# Mutating a minibinder against an ABM domain-containing protein

The target is an ABM domain-containing protein from Dothideomycetes.

Target sequence: MTSQIPIMFTLPPSNRHELILLDVEKPSLKALNKQLTATIASSPNCEEFMAKHKAADTPKEQILELKVHWSSAGRDRKVWPEYTIVTEANFPAILEVLSKGDAKDVLEVKVGKEE

Starting binder sequence: SDAMIIKLFRVALKVFRARLERHLEEAGSERDRRDLRDFIREVDRILRTPKTVEEHERGFRELYEALRARGFRELAEELRSIYRAILRIKRALQ

Every structure and binding outcome here is a computer prediction, and none has been measured in an experiment.

## Binder helices 1 and 4

Can alanine in place of the binder's Leu8 be regarded as beneficial for engaging the target? Yes, it is predicted to be beneficial. The starting binder has no reliable placement on the target, whereas this candidate settles with Ala8, in helix 1, against target Pro6. The space there probably suits a methyl group better than a bulky leucine. This candidate becomes the baseline, the best design so far, on which further mutations are made.

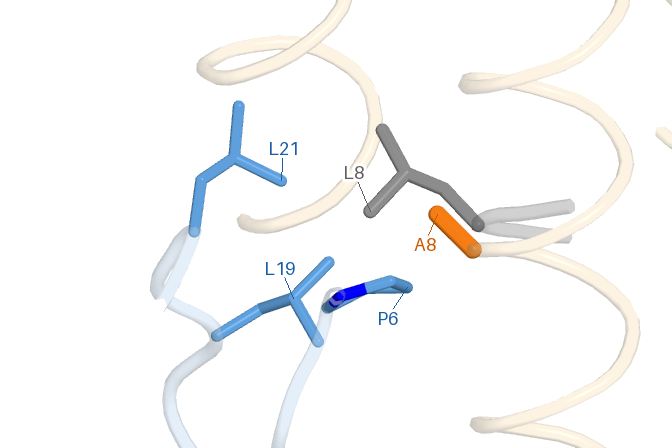
Alanine in place of Leu8 near target Pro6, Leu19 and Leu21, with the old side chain gray, the new one orange and target residues blue. Only one of the repeated predictions is pictured each time, with dashes for its possible hydrogen bonds; the text goes by what most predictions agree on, which may be fewer bonds.

How does leucine in place of Glu77 compare with the baseline? It probably matches it in predicted binding. Either side chain at this helix 4 position only grazes target Arg16. The glutamate forms no salt bridge, which may be why its charge is dispensable. The baseline is unchanged.

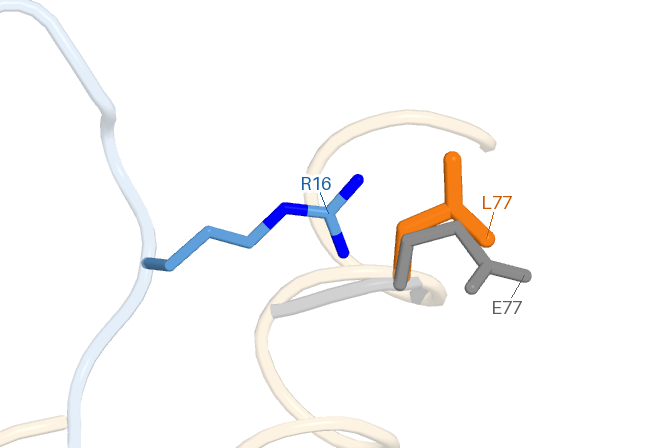
Leucine in place of Glu77, beside target Arg16.

Does a candidate with aspartate in place of Met4 and phenylalanine in place of Arg88 outperform the baseline? No, it is predicted to bind far worse, and its position on the target becomes uncertain. In the baseline, Met4 of helix 1 rests on target Pro6 and Leu21, a nonpolar surface ill suited to aspartate. Arg88 of helix 4 forms a salt bridge with target Glu18 and a hydrogen bond to the backbone of target Leu19, neither possible for phenylalanine. Either mutation could be responsible, and both are dropped.

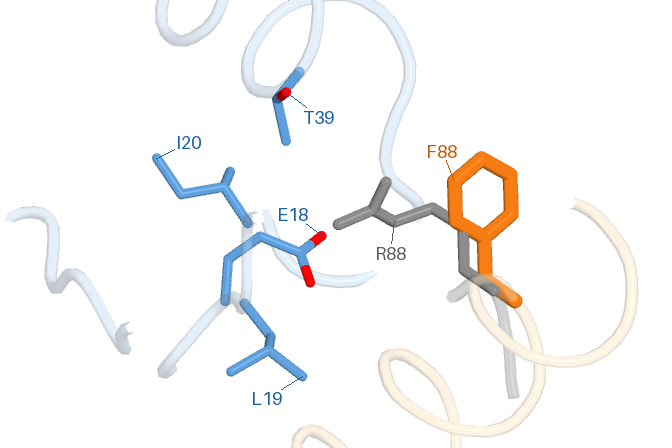
Phenylalanine in place of Arg88, overlaid on the baseline pose near target Glu18, Leu19, Ile20 and Thr39.

Does glutamate in place of Ala8 hurt or help? It hurts predicted binding greatly. Alanine fits against target Pro6, but with glutamate no dependable complex emerges. Since leucine also gives no clear placement, size is a likely problem, perhaps compounded by a charge on a nonpolar surface. Ala8 stays.

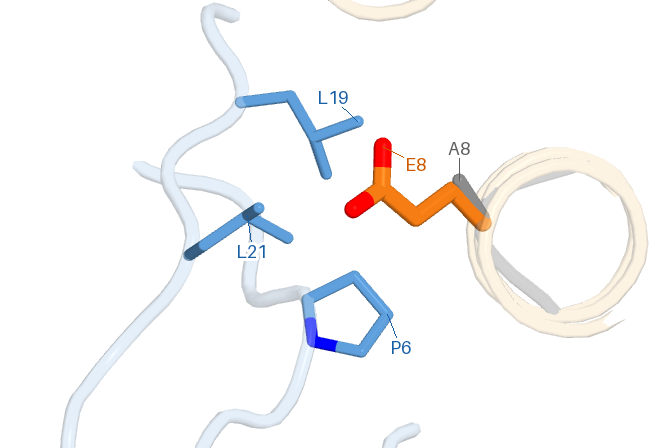
Glutamate in place of Ala8, overlaid on the baseline pose near target Pro6, Leu19 and Leu21.

True or false: glycine in place of Ala12 changes binding very little. False; predicted binding improves. This helix 1 residue only brushes target Met8 before and after, but contacts appear elsewhere. Binder Val15 meets target His17, while binder Glu74 forms a salt bridge with target Arg16 and binder Ser81 leans on that same arginine. Removing the methyl group may let the helices settle closer to this target loop. Gly12 joins the baseline.

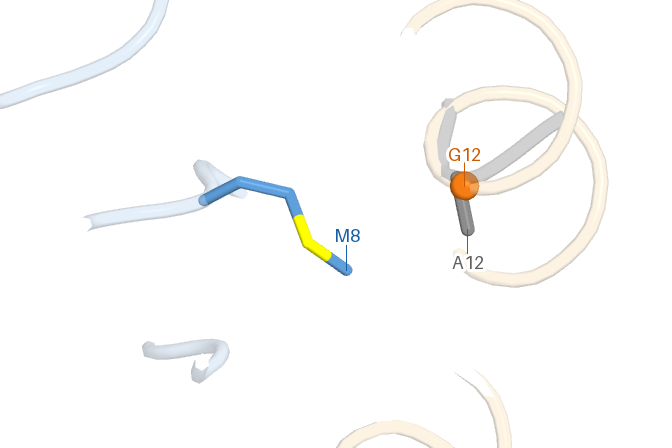
Glycine in place of Ala12, beside target Met8.

## Along helix 1 and beyond the contact surface

Is leucine in place of Lys14 beneficial for engaging the target? No, it is predicted to be inconsequential. Lys14, in helix 1, forms a salt bridge with target Asp102 and lies against target Lys104. Leucine keeps only the latter contact, suggesting that the salt bridge adds little. The baseline keeps lysine.

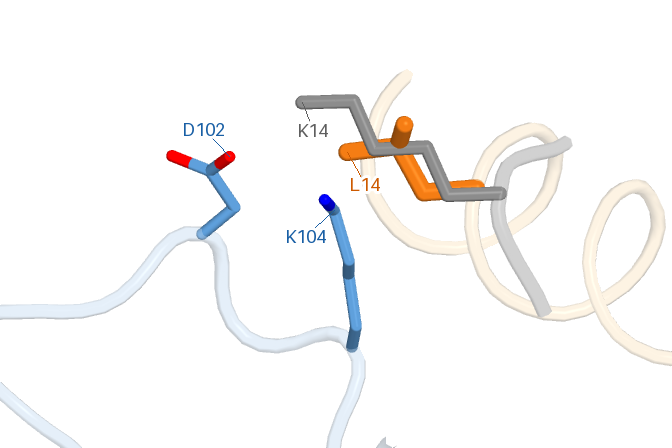
Leucine in place of Lys14, near target Asp102 and Lys104.

How does aspartate in place of Lys14 measure up to the baseline? Predicted binding is again about equal. Aspartate still touches target Lys104, but the bridge to target Asp102 disappears, as does a hydrogen bond from binder Ser81 to the backbone of target His17. Position 14 thus appears to accept positive, negative or nonpolar side chains. The mutation is not retained.

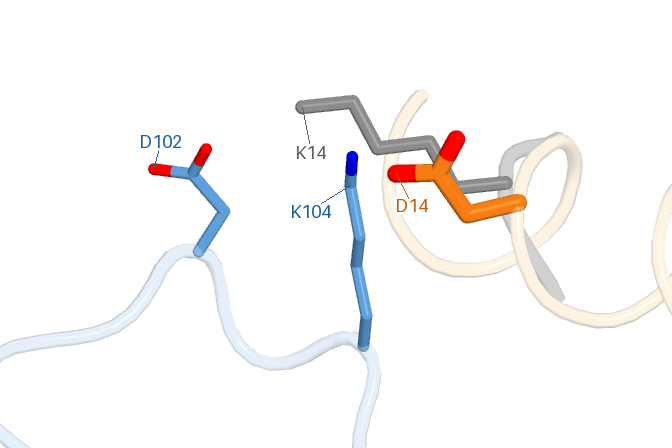
Aspartate in place of Lys14, near target Asp102 and Lys104.

Does a candidate with tyrosine in place of His23 and alanine in place of Arg48 outperform the baseline? Yes, in predicted binding it does. Neither position, in helices 1 and 2 respectively, is in sustained contact with the target before or after. The contacts do not explain the gain, and neither mutation can be credited alone. Both are carried forward.

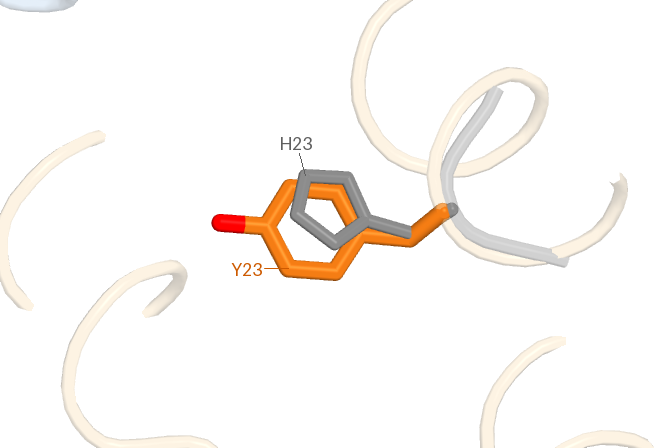
Tyrosine in place of His23, with no target residue close enough to be drawn.

## Around the target's Asn15 to His17 loop

Do lysine in place of Arg19 and valine in place of Ile89 hurt or help? Together they hurt predicted binding. Arg19, in helix 1, lies against target His17, whereas lysine only skims target Asn15 and His17. In helix 4, valine keeps isoleucine's contacts with target Leu19 and Leu21, though with one carbon fewer. Losing arginine's broad, flat end or thinning the nonpolar packing could each matter. Neither mutation is kept.

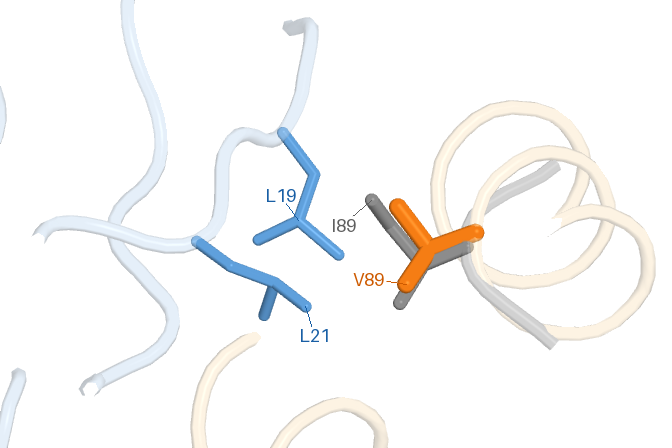
Valine in place of Ile89, near target Leu19 and Leu21.

True or false: lysine in place of Val15, together with leucine in place of Ile82, changes binding very little. False; predicted binding deteriorates sharply, leaving no trustworthy docked arrangement. Val15 of helix 1 nestles against target Met8, His17 and Val106, and Ile82 of helix 4 also presses on target Met8 and His17. A long, charged lysine seems a poor fit there, but leucine's different branching may contribute too. The baseline stands.

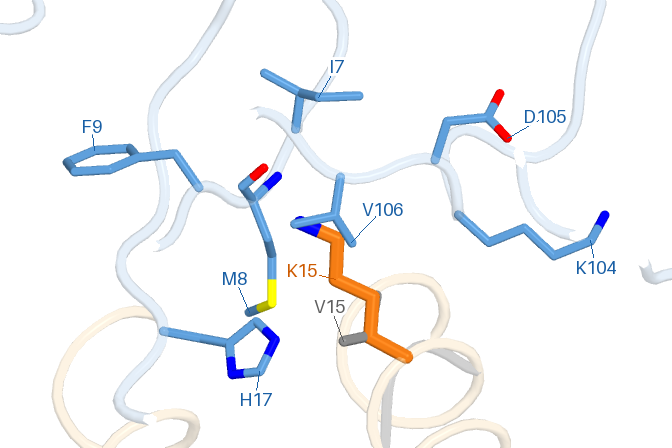
Lysine in place of Val15, overlaid on the baseline pose near target Met8, His17, Lys104 and Val106.

Can leucine in place of Glu78 be considered beneficial? No, it is predicted to be strongly detrimental. Glu78, in helix 4, sits against target Asn15, while leucine contacts target His17 instead. Binder Val15 and Arg19 both lose that histidine, and binder Glu74 loses its salt bridge with target Arg16. The new nonpolar contact seems to disturb the fit around the loop, so Glu78 remains.

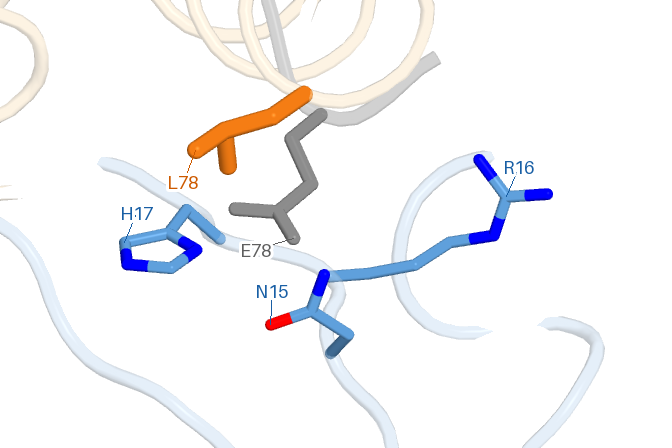
Leucine in place of Glu78, near target Asn15, Arg16 and His17.

How does a candidate with glycine in place of Ala18, glutamate in place of Arg22, arginine in place of Lys51 and leucine in place of Glu77 compare with the baseline? It probably outperforms it in predicted binding. Positions 18 and 22 in helix 1, and 51 in a loop, have no lasting target contact either way. Leu77 now rests firmly on target Arg16, which glutamate only grazed, plausibly using the arginine's hydrocarbon stretch. Yet the same mutation alone made no difference in an earlier baseline, so it cannot simply take the credit. All four enter the baseline.

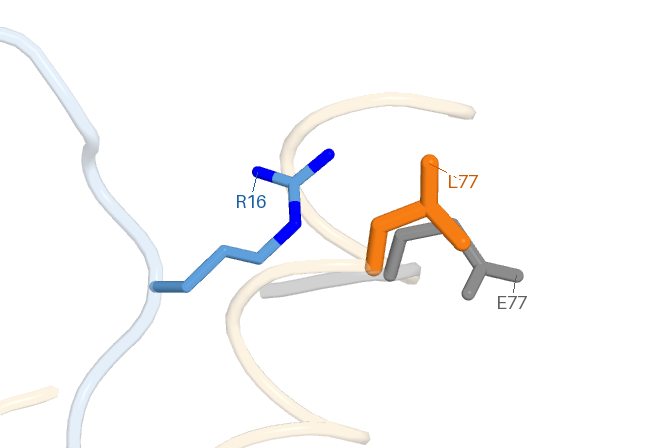
Leucine in place of Glu77, shown with target Arg16.

## The start of helix 1 and the length of helix 4

Does a candidate with threonine in place of Met4 outperform the baseline? No, it is predicted to underperform. Methionine spans target Gln4, Pro6 and Leu21, but the shorter threonine reaches only the leucine. Binder Arg19 also loses target His17, and binder Leu93 loses target Leu21. A long, flexible, nonpolar side chain apparently helps seat the whole binder. Met4 stays.

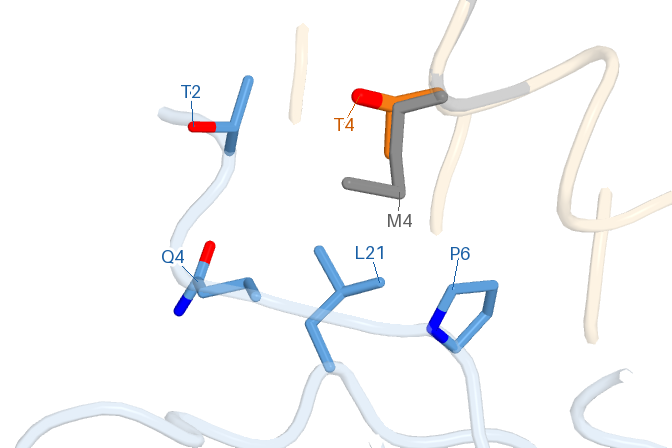
Threonine in place of Met4, near target Thr2, Gln4, Pro6 and Leu21.

Do arginine in place of Lys7, alanine in place of Asp35, isoleucine in place of Val53 and valine in place of Ile86 hurt or help? Neither, according to the prediction. Arg7, in helix 1, keeps lysine's contact with target Pro6 and adds target Ile5. Position 86, in helix 4, only brushes target Leu19 either way, and positions 35 and 53, in helices 2 and 3, stay clear of the target. The added contact brings no net gain, and the baseline is unchanged.

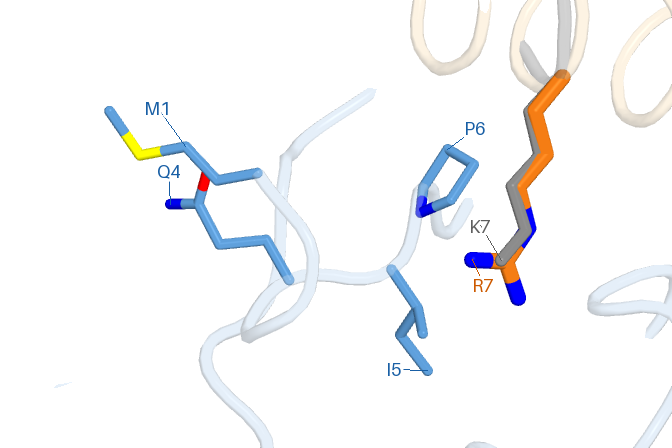
Arginine in place of Lys7, near target Met1, Gln4, Ile5 and Pro6.

True or false: leucine in place of Arg19, histidine in place of Glu74, asparagine in place of Glu78 and glutamate in place of Ser81 together change binding very little. False; predicted binding falls steeply, and no convincing pose remains. In the baseline, Arg19 contacts target His17, Glu74 pairs with target Arg16, and Glu78 meets target Asn15. Ser81 touches target Arg16 and hydrogen bonds to the backbone of target His17, while its own backbone bonds to target Asn45. Glutamate may crowd that spot, but with so much of the loop's binding surface altered, no single cause stands out. All are discarded.

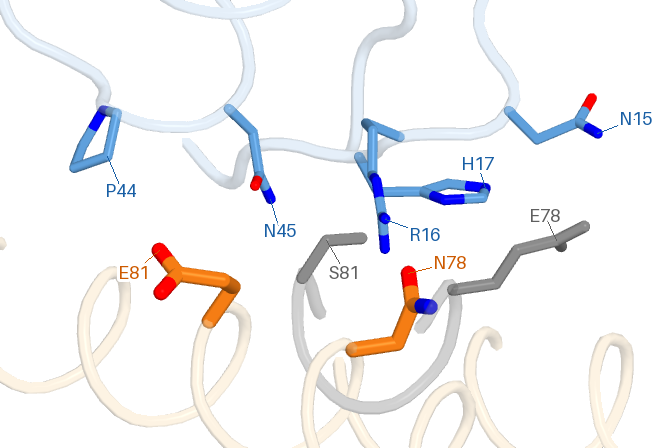
Glutamate in place of Ser81 and asparagine in place of Glu78, overlaid on the baseline pose near target Asn15, Arg16, His17 and Asn45.

Are arginine in place of Lys14, lysine in place of Glu74, phenylalanine in place of Leu77 and leucine in place of Ile82 beneficial together? No, they are predicted to be highly detrimental, and the binder cannot be placed reliably. Lys14 pairs with target Asp102, but its earlier tolerance makes it an unlikely culprit. Lys74 would put a positive charge where glutamate pairs with target Arg16, and phenylalanine adds bulk where Leu77 meets that arginine. Leucine at 82, where isoleucine contacts target Met8 and His17, has appeared in another large loss, though never alone. None is adopted.

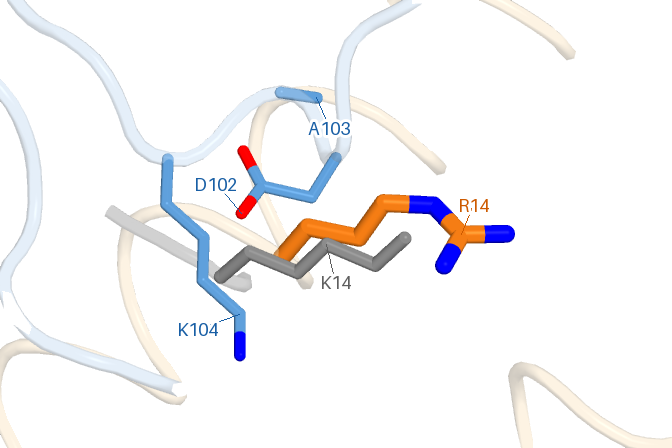
Arginine in place of Lys14, overlaid on the baseline pose near target Asp102, Ala103 and Lys104.

How does a candidate with leucine in place of Lys7, leucine in place of Ala66, glutamate in place of Leu77 and glutamine in place of Ala92 compare with the baseline? It probably underperforms in predicted binding. Leu7 still lies on target Pro6, and positions 66 and 92, in helices 3 and 4, have no regular target contact before or after. Glutamate at 77 loosens the contact with target Arg16 to a light touch. That fits a role for Leu77 in this baseline without proving it. The candidate is set aside.

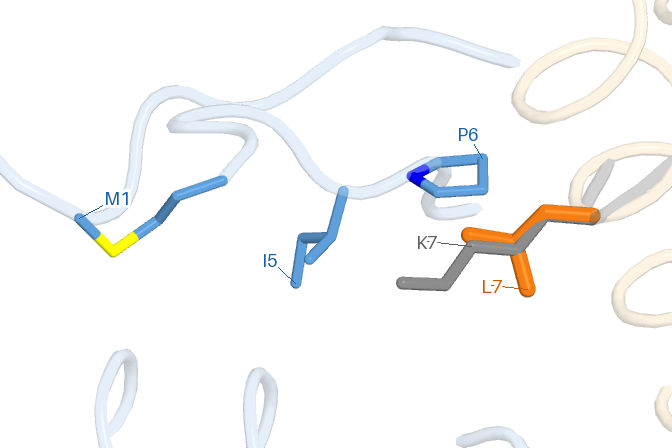
Leucine in place of Lys7, near target Met1, Ile5 and Pro6.

Does a candidate with aspartate in place of Glu54 and methionine in place of Ala92 outperform the baseline? No, they are predicted to bind alike. Position 54, in helix 3, stays off the target. Met92 reaches target Leu21, which alanine does not, but binder Met4, Ile89 and Leu93 already contact that leucine, perhaps leaving little to gain. Neither mutation is kept.

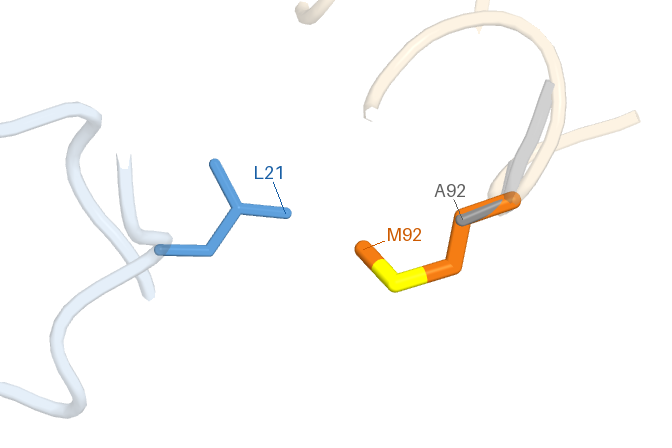
Methionine in place of Ala92, beside target Leu21.

Do alanine in place of Glu65 and methionine in place of Ala92 hurt or help? They do neither to predicted binding. Position 65, in helix 3, makes no persistent target contact, and Met92 again settles on target Leu21. The same result with a different companion mutation suggests that this contact is optional. The baseline holds.

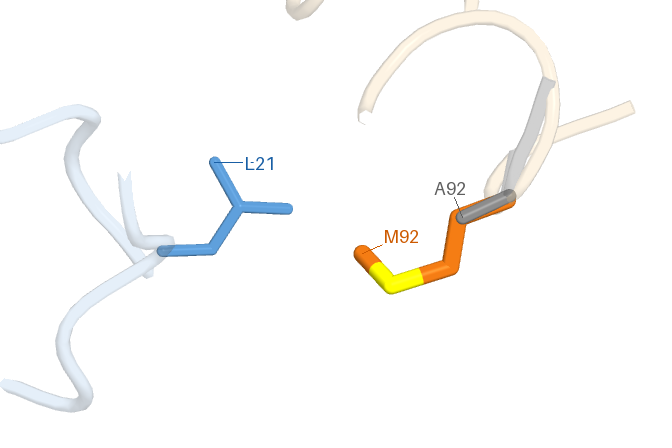
Methionine in place of Ala92 in the candidate carrying Ala65, beside target Leu21.

## What the target wants from a binder

The best design carries Ala8, Gly12, Gly18, Glu22, Tyr23, Ala48, Arg51 and Leu77. It is predicted to bind far better than the starting binder, with a confidently modelled interface.

Final binder sequence: SDAMIIKAFRVGLKVFRGRLEEYLEEAGSERDRRDLRDFIREVDRILATPRTVEEHERGFRELYEALRARGFRELALELRSIYRAILRIKRALQ

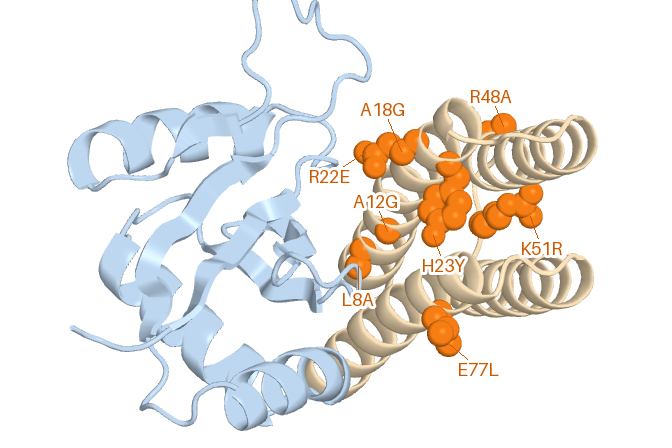
The final complex, with the target pale blue, the binder pale orange and side chains that differ from the start as orange spheres.

The predictions favor binder helices 1 and 4 lying across the target's strands and its Asn15 to His17 loop. In helix 1, single mutations support a long nonpolar methionine at 4, a small alanine at 8 against target Pro6, and glycine at 12 near target Met8. In helix 4, they support glutamate over leucine at 78, beside target Asn15.

Other preferences rest on combined mutations or modelled contacts and are less certain. Branched nonpolar Val15 and Ile82 cover target Met8 and His17, with Arg19 also on the histidine, while Ala85, Ile89 and Leu93 line target Leu19 and Leu21. Acidic Glu74 and nonpolar Leu77 meet target Arg16, small polar Ser81 bonds to the loop's backbone, and basic Arg88 pairs with target Glu18.

The predictions argue against bulk or charge at binder position 8, a short polar residue at 4, leucine at 78 and, more tentatively, charge at 15 or loss of the acid at 74. Position 14 is permissive, and extra contacts from 7 or 92 bring no evident benefit.